# Fitting an antibody Fv to a YCII-related domain-containing protein

The site on this YCII-related domain-containing protein posed a mixed chemical problem: flexible, oily methionines lay among polar helix residues and glycine-containing loops. An antibody Fv had to cover the nonpolar surface without stranding polar groups away from water.

Target sequence: MSKFIVMYHARAPYMQMMQEMGATQEDMQAQMQAWMEWAGRCGDVLPEMGGPMVGNLKLTNAGSSASDRNVVGYSILEAENMAGAQAILEDHPHFKLDPSCEIEVHEVMNMPGQG

Starting Fv: VH: QVQLQESGPGLVAPSQSLSITCTVSGFSPYNYMVNWVRQPPGKGLEWLGMIMFGIFFFYNSALKSRLSISKDNSKSQVFLKMNSLHTDDTARYYCARIDIKKTDYWGQGTTVTVSS VL: DIVLTQSPASLSASVGETVTITCRASGNPRKFFAWYQQKQGKSPQLLVYYGSKLADGVPSRFSGSGSGTQYSLKINSLQPDDFGSYYCQHQGASVTFGGGTKLEIK

Here is the predicted structure of the unmutated complex.
Amino acid sequence: MSKFIVMYHARAPYMQMMQEMGATQEDMQAQMQAWMEWAGRCGDVLPEMGGPMVGNLKLTNAGSSASDRNVVGYSILEAENMAGAQAILEDHPHFKLDPSCEIEVHEVMNMPGQG
Amino acid sequence: QVQLQESGPGLVAPSQSLSITCTVSGFSPYNYMVNWVRQPPGKGLEWLGMIMFGIFFFYNSALKSRLSISKDNSKSQVFLKMNSLHTDDTARYYCARIDIKKTDYWGQGTTVTVSS
Amino acid sequence: DIVLTQSPASLSASVGETVTITCRASGNPRKFFAWYQQKQGKSPQLLVYYGSKLADGVPSRFSGSGSGTQYSLKINSLQPDDFGSYYCQHQGASVTFGGGTKLEIK
Repeated sequence: MSKFIVMYHARAPYMQMMQEMGATQEDMQAQMQAWMEWAGRCGDVLPEMGGPMVGNLKLTNAGSSASDRNVVGYSILEAENMAGAQAILEDHPHFKLDPSCEIEVHEVMNMPGQG
Repeated sequence: QVQLQESGPGLVAPSQSLSITCTVSGFSPYNYMVNWVRQPPGKGLEWLGMIMFGIFFFYNSALKSRLSISKDNSKSQVFLKMNSLHTDDTARYYCARIDIKKTDYWGQGTTVTVSS
Repeated sequence: DIVLTQSPASLSASVGETVTITCRASGNPRKFFAWYQQKQGKSPQLLVYYGSKLADGVPSRFSGSGSGTQYSLKINSLQPDDFGSYYCQHQGASVTFGGGTKLEIK
């Protein structure tokens, strides 16, 4: 089993997108219910459901600026391989929120000396 | 260690507002659901609302016109405000981290009495 | 919102007996179903989550079961420490508690 970092991309943070769409409390509850249903299906292979993120900062040797990567949330998954991680993310509720919503997945390699 | 601690006014007059602070330690509210639950004397548990992932605010539909939940991440605090109090709002108020997987953490609660 | 109808409201039993508390949901909670114990003067404590999984430190004489809209908490070989109130709970976009069951020593 490997760990996978799941990064959720979108044009704006979740709260901003929902406000711009005029989302009602019922719409927000439906979205949260869909995430909880996905998380329930994952069970133990979702050690960290993660959370929404804001304030994307890019740092370089030349200084800092706002990041344009548009990462608005994350999760941590466990799967045998990338194909397994992809299957877990099929029909994920993030895809249904806005056309800009994308999921980026990275496999974590074991570091030397990690048991 | 995960801890939650409620701090509230104790006694409040009817028609006034209630404000309760939940101070949390040992976890980030961005990764969890922080809930408000109350229990009137001798009665059952009533969910009031929650903040999920630090940004989604949900409320008991019967009470939502009187409730607001907010946060201050720099102080690791979550706030409950309830307006237009009646004597039926007398209860012990809890904040709790309710996880969808395997464990919960509850504060010890704070008693609020609504009386003239 | 899912409504939870918990029964019985109160129950008297002796140490060593087996008791069952039931909870009916108005819709399918899809595993997001829990049981709580509350001793007098204390905060609620999680017993069972996902309908059937025991929380950390809960003795195996507690068991949750059920499917669809019908769920039960069974307590085998009651101990003195088991007397108190029990609540079923559903976690969705909103949280719902059952009305509670007061388990008293006979």

All structures and effects on binding were computational predictions, not measurements. Numbering runs sequentially along each chain. Binder residues are marked heavy or light, and all others belong to the target. Each design was made from the best one so far, called the template.

## Design 1

In heavy Phe58Gly/light Arg30Asn, the original phenylalanine lay against Met28 and Gln29, and the arginine grazed Glu37. The replacements yielded a binder predicted to match the template, which was retained.

The glycine hardly reached Gln29, but the asparagine met Gly40, heavy Tyr59 met Gln25 and light Ala93 settled against Gln33. These contacts may have offset the missing ring.

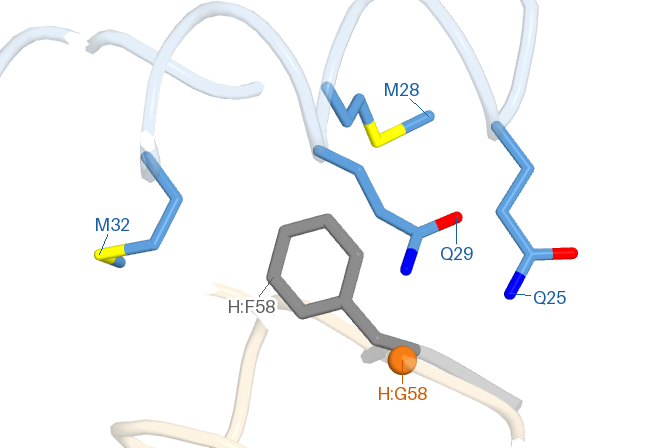
Heavy Phe58Gly, with the old side chain gray, the new residue orange, and target Gln25, Met28, Gln29 and Met32 blue. Each close-up shows one of several predicted models, with close polar atoms joined by dashes; some don't hold up in repeat predictions, and the text doesn't count them.

## Design 2

Heavy Asn31Leu/Phe58Gln replaced the same ring and an asparagine that skirted Gly50, Gly51 and Tyr74. Once the pair was introduced, the predicted interaction weakened, and the template stood.

No reliable pose emerged, so contacts could not explain the loss or assign it to either replacement.

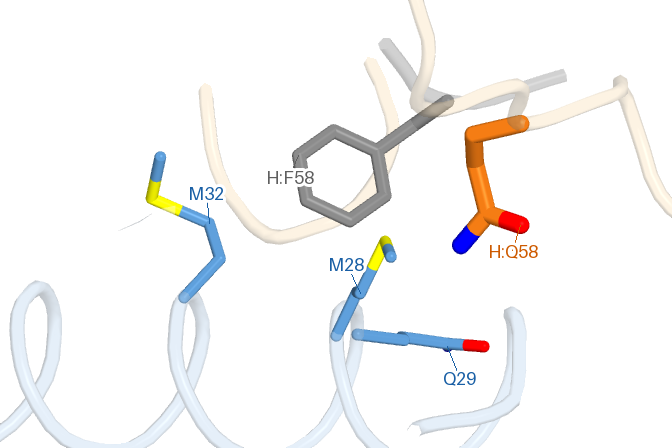
Heavy Phe58Gln beside target Met28, Gln29 and Met32.

## Design 3

Before light Arg30Lys/Gly92Trp/Ala93Gln, the arginine grazed Glu37 and the glycine brushed Met32, Gln33 and Met36. The alanine rested on Gln29 and hydrogen-bonded through its backbone to Gln33. The predicted outcome was a loss of binding, and the design was dropped.

Its placement was uncertain. Larger side chains in light CDR3 may have crowded the target helix.

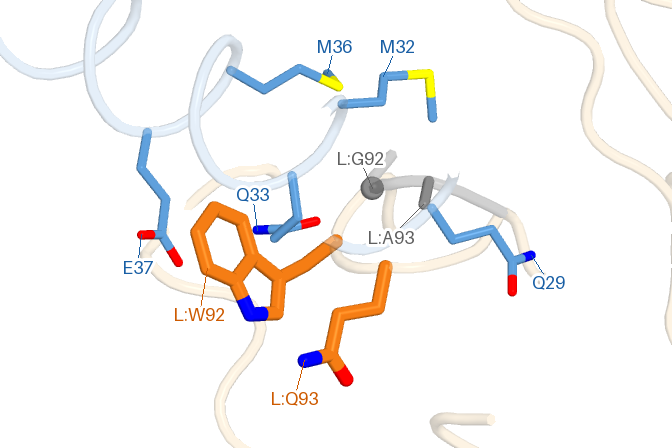
Light Gly92Trp/Ala93Gln, overlaid on the earlier pose, with target Gln29, Met32, Gln33, Met36 and Glu37.

## Design 4

Heavy Phe53Trp/Ile100Met changed a ring lying on Gly51 and Pro52 and an isoleucine touching Met36. The pair yielded a binder predicted to be tighter, which became the template.

The tryptophan contacted Met15, Met32 and Pro52, the methionine had no consistent partner, and light Lys31 reached Gly43. The broader indole plausibly covered more nonpolar surface, although its effect was not isolated.

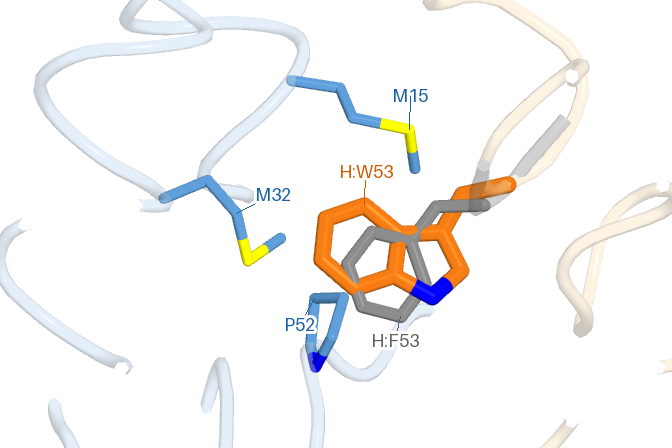
Heavy Phe53Trp with target Met15, Met32 and Pro52, the old binder overlaid on the new pose.

## Design 5

Heavy Phe56Gln/light Gly92Ala altered a ring seated against Met15 and Met28 and a glycine at the edge of Met36. With both introduced, the modelled interaction weakened sharply, and neither was kept.

The complex could not be placed with confidence. A polar amide probably suited the methionines poorly, though the added light-chain methyl could also have interfered.

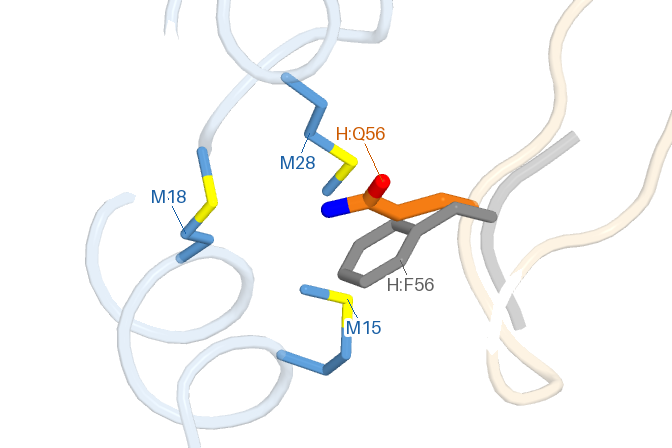
Heavy Phe56Gln near target Met15, Met18 and Met28.

## Design 6

Heavy Phe56Tyr/light Gln91Lys changed that ring again, along with a glutamine that brushed Met36. The computed outcome was a loss of binding, leaving the template in place.

There was no dependable pose to inspect. Either a hydroxyl or a charge beside methionines might have lost water without finding a polar partner.

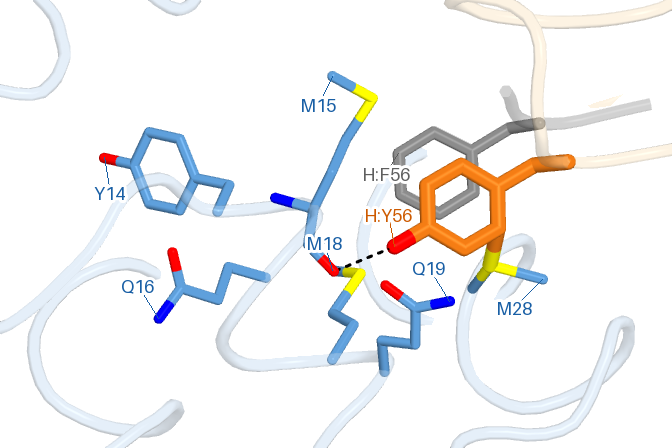
Heavy Phe56Tyr among target Tyr14, Met15, Met18 and Met28.

## Design 7

In heavy Phe57Lys/light Arg30Asn, the outgoing ring only skimmed Gln25, while the arginine lay on Gly40. The replacements yielded predicted binding equivalent to the template's and were not adopted.

Both new residues kept those contacts, although light Lys31 left Gly43. Neither original side chain appeared essential in this pose.

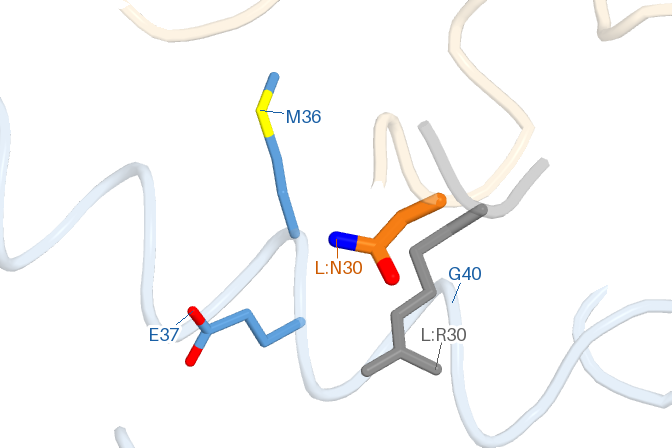
Light Arg30Asn beside target Met36, Glu37 and Gly40.

## Design 8

Heavy Phe58Tyr/light Lys53Leu changed the ring on Met28 and Gln29 and a lysine that formed a salt bridge with Asp44. Once they were introduced, the predicted interaction weakened greatly, and the template was kept.

No pose was trustworthy. Leucine could not have preserved the salt bridge, a plausible cost, but the added hydroxyl may also have contributed.

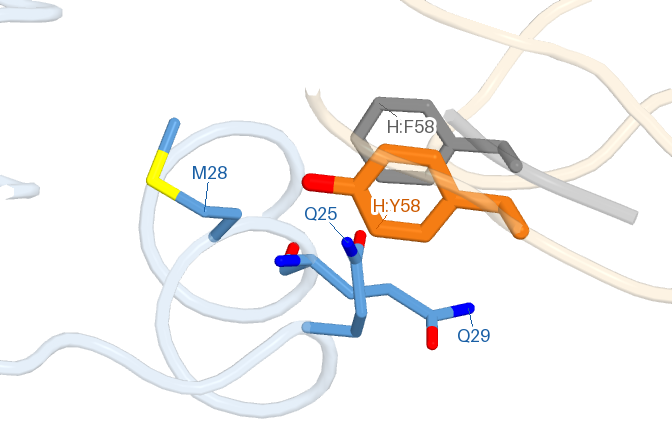
Heavy Phe58Tyr with target Gln25, Met28 and Gln29.

## Design 9

Heavy Lys101Ile/light Gln91Val replaced residues in marginal contact with Glu48 and Met36, respectively. The outcome was a predicted loss of binding, and the pair was discarded.

The pose was unresolved, and the faint original contacts offered no explanation.

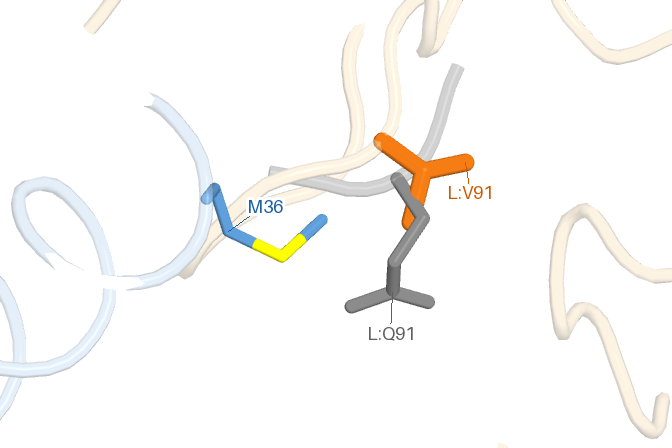
Light Gln91Val next to target Met36.

## Design 10

Heavy Ile55Val/light Phe32Met shortened a side chain on Met15 and replaced a ring on Met36 and Ala39. The pair yielded a far tighter binder in the prediction and became the template.

The pose shifted. The valine only grazed Met15 and Pro52, while the methionine lay along Met36, Glu37 and Gly40. Heavy Met33 and heavy Met52 gained Met36, and heavy Trp53 reached Trp35. Meanwhile, heavy Phe56 left Met28, light Arg30 left Gly40 and light Lys31 left Gly43. Reduced bulk at one or both positions may have let the Fv settle more favorably.

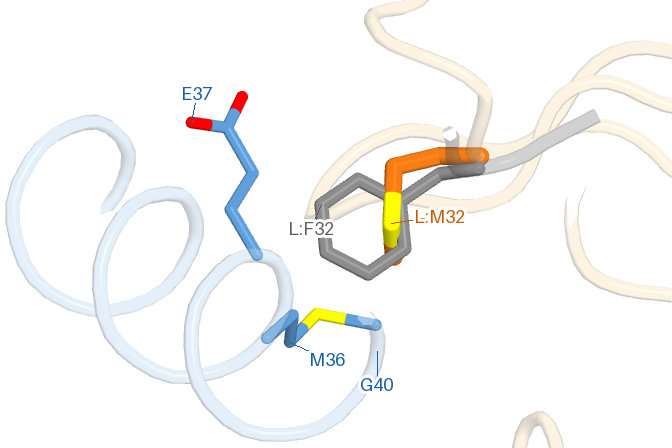
Light Phe32Met with target Met36, Glu37 and Gly40, the old binder overlaid on the new pose.

## Design 11

Light Tyr49Gln replaced a framework tyrosine that hydrogen-bonded to Asp44. Once it was introduced, the computed interaction weakened severely, so the tyrosine stayed.

The glutamine made no lasting target contact, and heavy Trp53 lost Trp35. Although glutamine can donate hydrogen bonds, it probably lacked the reach and rigidity needed here.

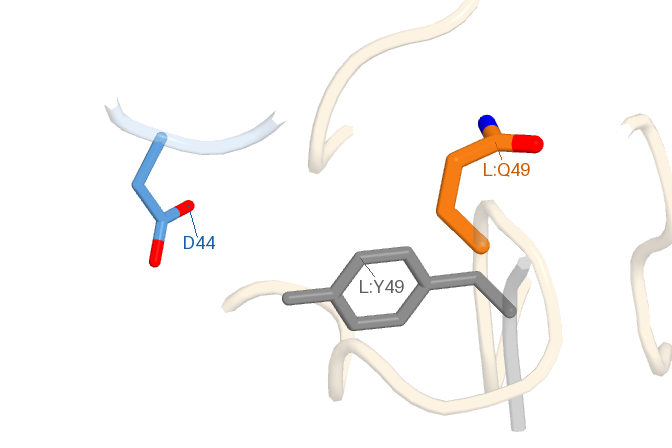
Light Tyr49Gln and target Asp44.

## Design 12

Heavy Met52Phe replaced a side chain lying against Met32 and Met36. The predicted outcome was a gain in binding, and this design became the template.

The ring kept both partners and added Met49. Heavy Phe56 regained Met28, and light Ala93 pressed against Gln33. A flat, rigid aromatic face likely gave the flexible, polarizable methionines a better surface to settle on.

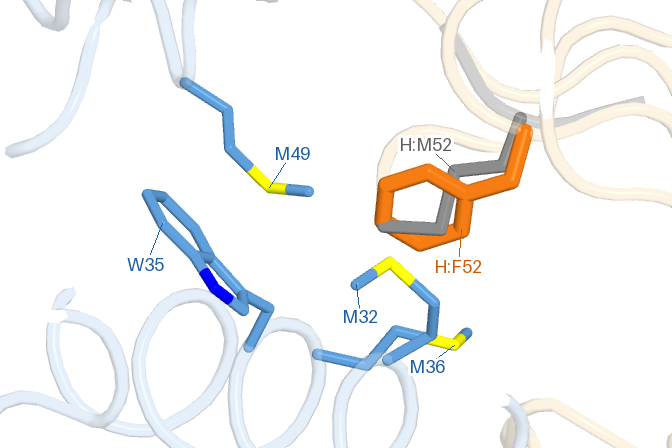
Heavy Met52Phe among target Met32, Trp35, Met36 and Met49.

## Design 13

Light Arg30Pro removed an arginine that now lay against Glu37 in a salt bridge. It yielded a binder predicted to be far looser and was rejected.

In a shifted pose, the proline met Gly40 and heavy Val55 met Met15. However, heavy Met33 and heavy Phe52 lost Met36, and heavy Trp53 lost Met49. Asparagine had been tolerated here before the bridge formed, so the cost may have come from breaking that newer interaction, from proline's backbone constraint, or from both.

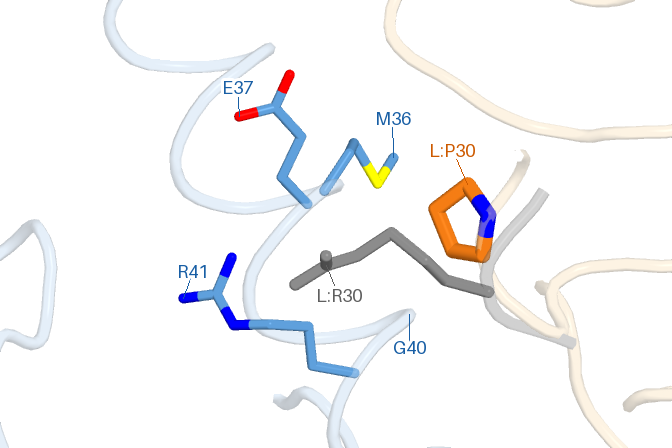
Light Arg30Pro with target Met36, Glu37, Gly40 and Arg41, the old binder overlaid on the new pose.

## Design 14

Heavy Tyr30Thr/heavy Met100Lys/light Arg30Lys changed a tyrosine skimming Gly51 and Pro52, a methionine now on Met36, and the arginine paired with Glu37. With all three introduced, the predicted interaction weakened, and the template stood.

The threonine had no stable contact, both lysines kept their predecessors' partners, and heavy Met50 gained Met36. These small changes did not clearly explain the loss.

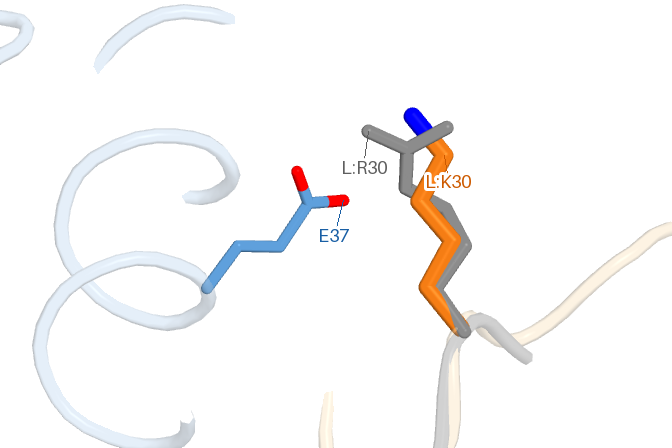
Light Arg30Lys beside target Glu37.

## Design 15

Light Arg30Lys alone replaced the arginine bridging to Glu37. The outcome was no real change in predicted binding, and the template kept its arginine.

Lysine preserved both the packing and the salt bridge, suggesting that either cation served. This pointed to one or both heavy-chain replacements as the source of the loss in design 14.

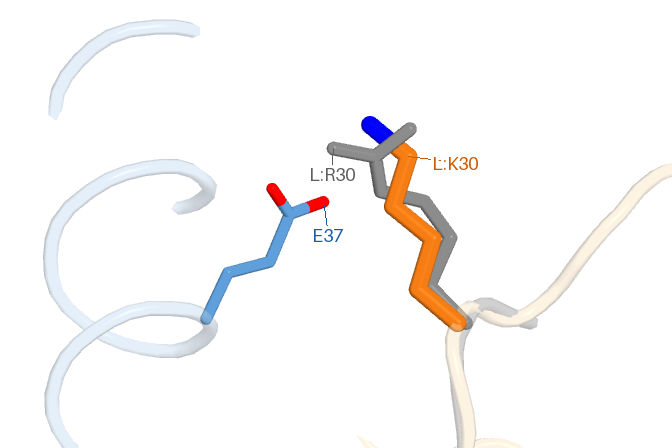
Light Arg30Lys with target Glu37.

## Design 16

Before heavy Asn31Arg/Met100Lys/Lys101Ile, the asparagine skirted Gly50, Gly51 and Tyr74, the methionine touched Met36, and the lysine hydrogen-bonded to the backbone of Leu46 and Pro47. The replacements yielded a binder predicted to be tighter, which became the template.

The arginine lay on Gly50 and Tyr74. Heavy Lys100 ran along Ala39, Leu46 and Met49 and bonded to the Leu46 backbone, while heavy Ile101 covered Met36 and Gly40. Heavy Val55 gained Met15, and light Ala93 added Met32 and a backbone hydrogen bond to Gln29. Heavy Met33 lost Met36, heavy Phe52 lost Met49 and light Tyr50 lost Arg41.

The two heavy CDR3 positions had effectively traded roles. Each of their replacements had appeared without the other in a design predicted to be weaker, so they may have depended on one another, although the arginine's share was unknown.

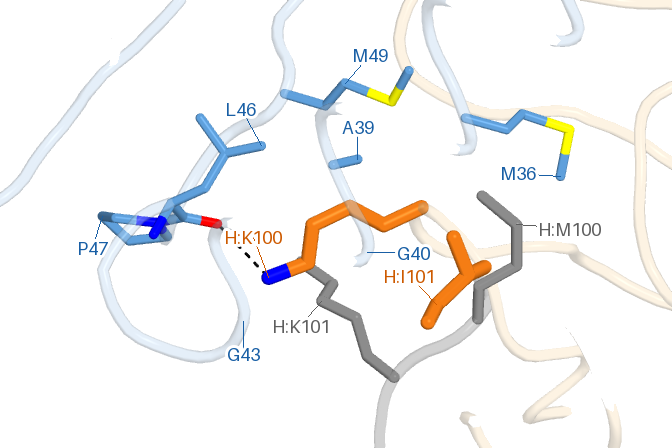
Heavy Met100Lys/Lys101Ile with target Met36, Ala39, Gly40, Leu46, Pro47 and Met49, the old binder overlaid on the new pose.

## Design 17

Heavy Phe58Gln/light Ala93Ile replaced a ring on Met28, Gln29 and Met32 and an alanine tucked against Gln29, Met32 and Gln33, its backbone bonded to both glutamines. Once the pair was introduced, the modelled interaction weakened, and the template was retained.

The new glutamine hydrogen-bonded to Gln29 but lost both methionines, and the isoleucine kept the packing but lost the Gln29 bond. Heavy Trp53 left Met49 and heavy Phe57 lost its backbone bond to Gln25, while light Gln91 gained Met36. Because glycine had been tolerated at heavy 58 in the starting Fv, a disturbed fit along the helix seemed a likelier cause than ring removal alone.

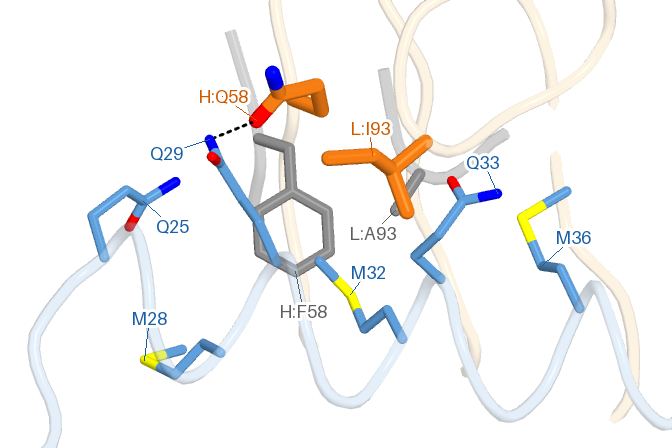
Heavy Phe58Gln/light Ala93Ile with target Gln25, Met28, Gln29, Met32, Gln33 and Met36.

## Design 18

Heavy Phe56Met/light Met32Tyr changed a ring nested among Met15, Met18, Met28 and Met32 and a methionine on Met36 and Glu37. The predicted outcome was a large loss of binding, and neither replacement was kept.

The new methionine missed Met28, and the tyrosine missed Met36. Heavy Met33 gained Met36, but heavy Lys100 lost Met49 and light Ala93 lost its Gln29 bond. Poorer packing at either replaced position could have been responsible.

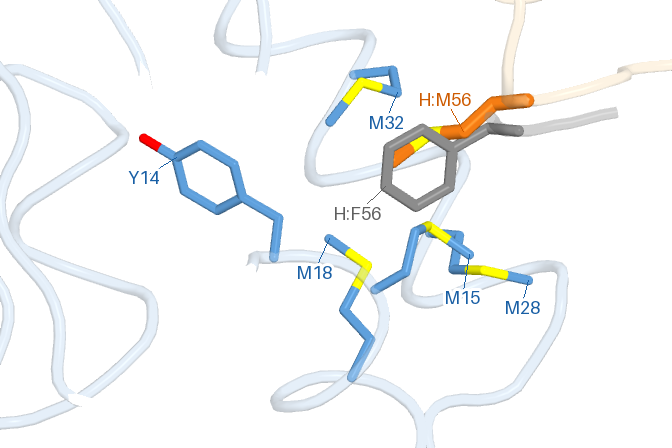
Heavy Phe56Met among target Tyr14, Met15, Met18, Met28 and Met32.

## The resulting Fv and the site's preferences

Design 16 was the best overall, with a confidently modelled interface and far better predicted binding than the start. It carried heavy Asn31Arg/Met52Phe/Phe53Trp/Ile55Val/Ile100Lys/Lys101Ile and light Phe32Met.

Final Fv: VH: QVQLQESGPGLVAPSQSLSITCTVSGFSPYRYMVNWVRQPPGKGLEWLGMIFWGVFFFYNSALKSRLSISKDNSKSQVFLKMNSLHTDDTARYYCARIDKIKTDYWGQGTTVTVSS VL: DIVLTQSPASLSASVGETVTITCRASGNPRKMFAWYQQKQGKSPQLLVYYGSKLADGVPSRFSGSGSGTQYSLKINSLQPDDFGSYYCQHQGASVTFGGGTKLEIK

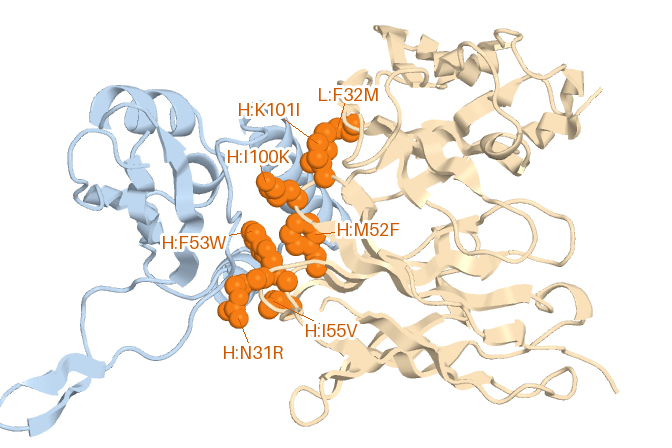
The whole final complex, with the target pale blue, the binder pale orange and side chains that differ from the start as orange spheres.

The predictions favored an aromatic heavy CDR2 against the target's methionines, with phenylalanine at heavy 52, 56 and 58 and tryptophan at heavy 53. Only the gain at heavy 52 was isolated, and the evidence for heavy 58 was mixed. As parts of combined replacements, they favored valine at heavy 55, a flexible methionine at light 32 and arginine at heavy 31. Heavy CDR3 fared best with lysine at heavy 100 reaching the Leu46 backbone and isoleucine at heavy 101 covering Met36.

Around this core, the predictions favored keeping light Tyr49 for Asp44, arginine or lysine at light 30 for Glu37, and a small residue at light 93 with its backbone near Gln29 and Gln33. The clearest replacements to avoid were glutamine at light 49 and proline at light 30. With less certainty, because other replacements accompanied them, the predictions also disfavored changing heavy Phe56, removing light Lys53, and enlarging light Gly92 or light Ala93.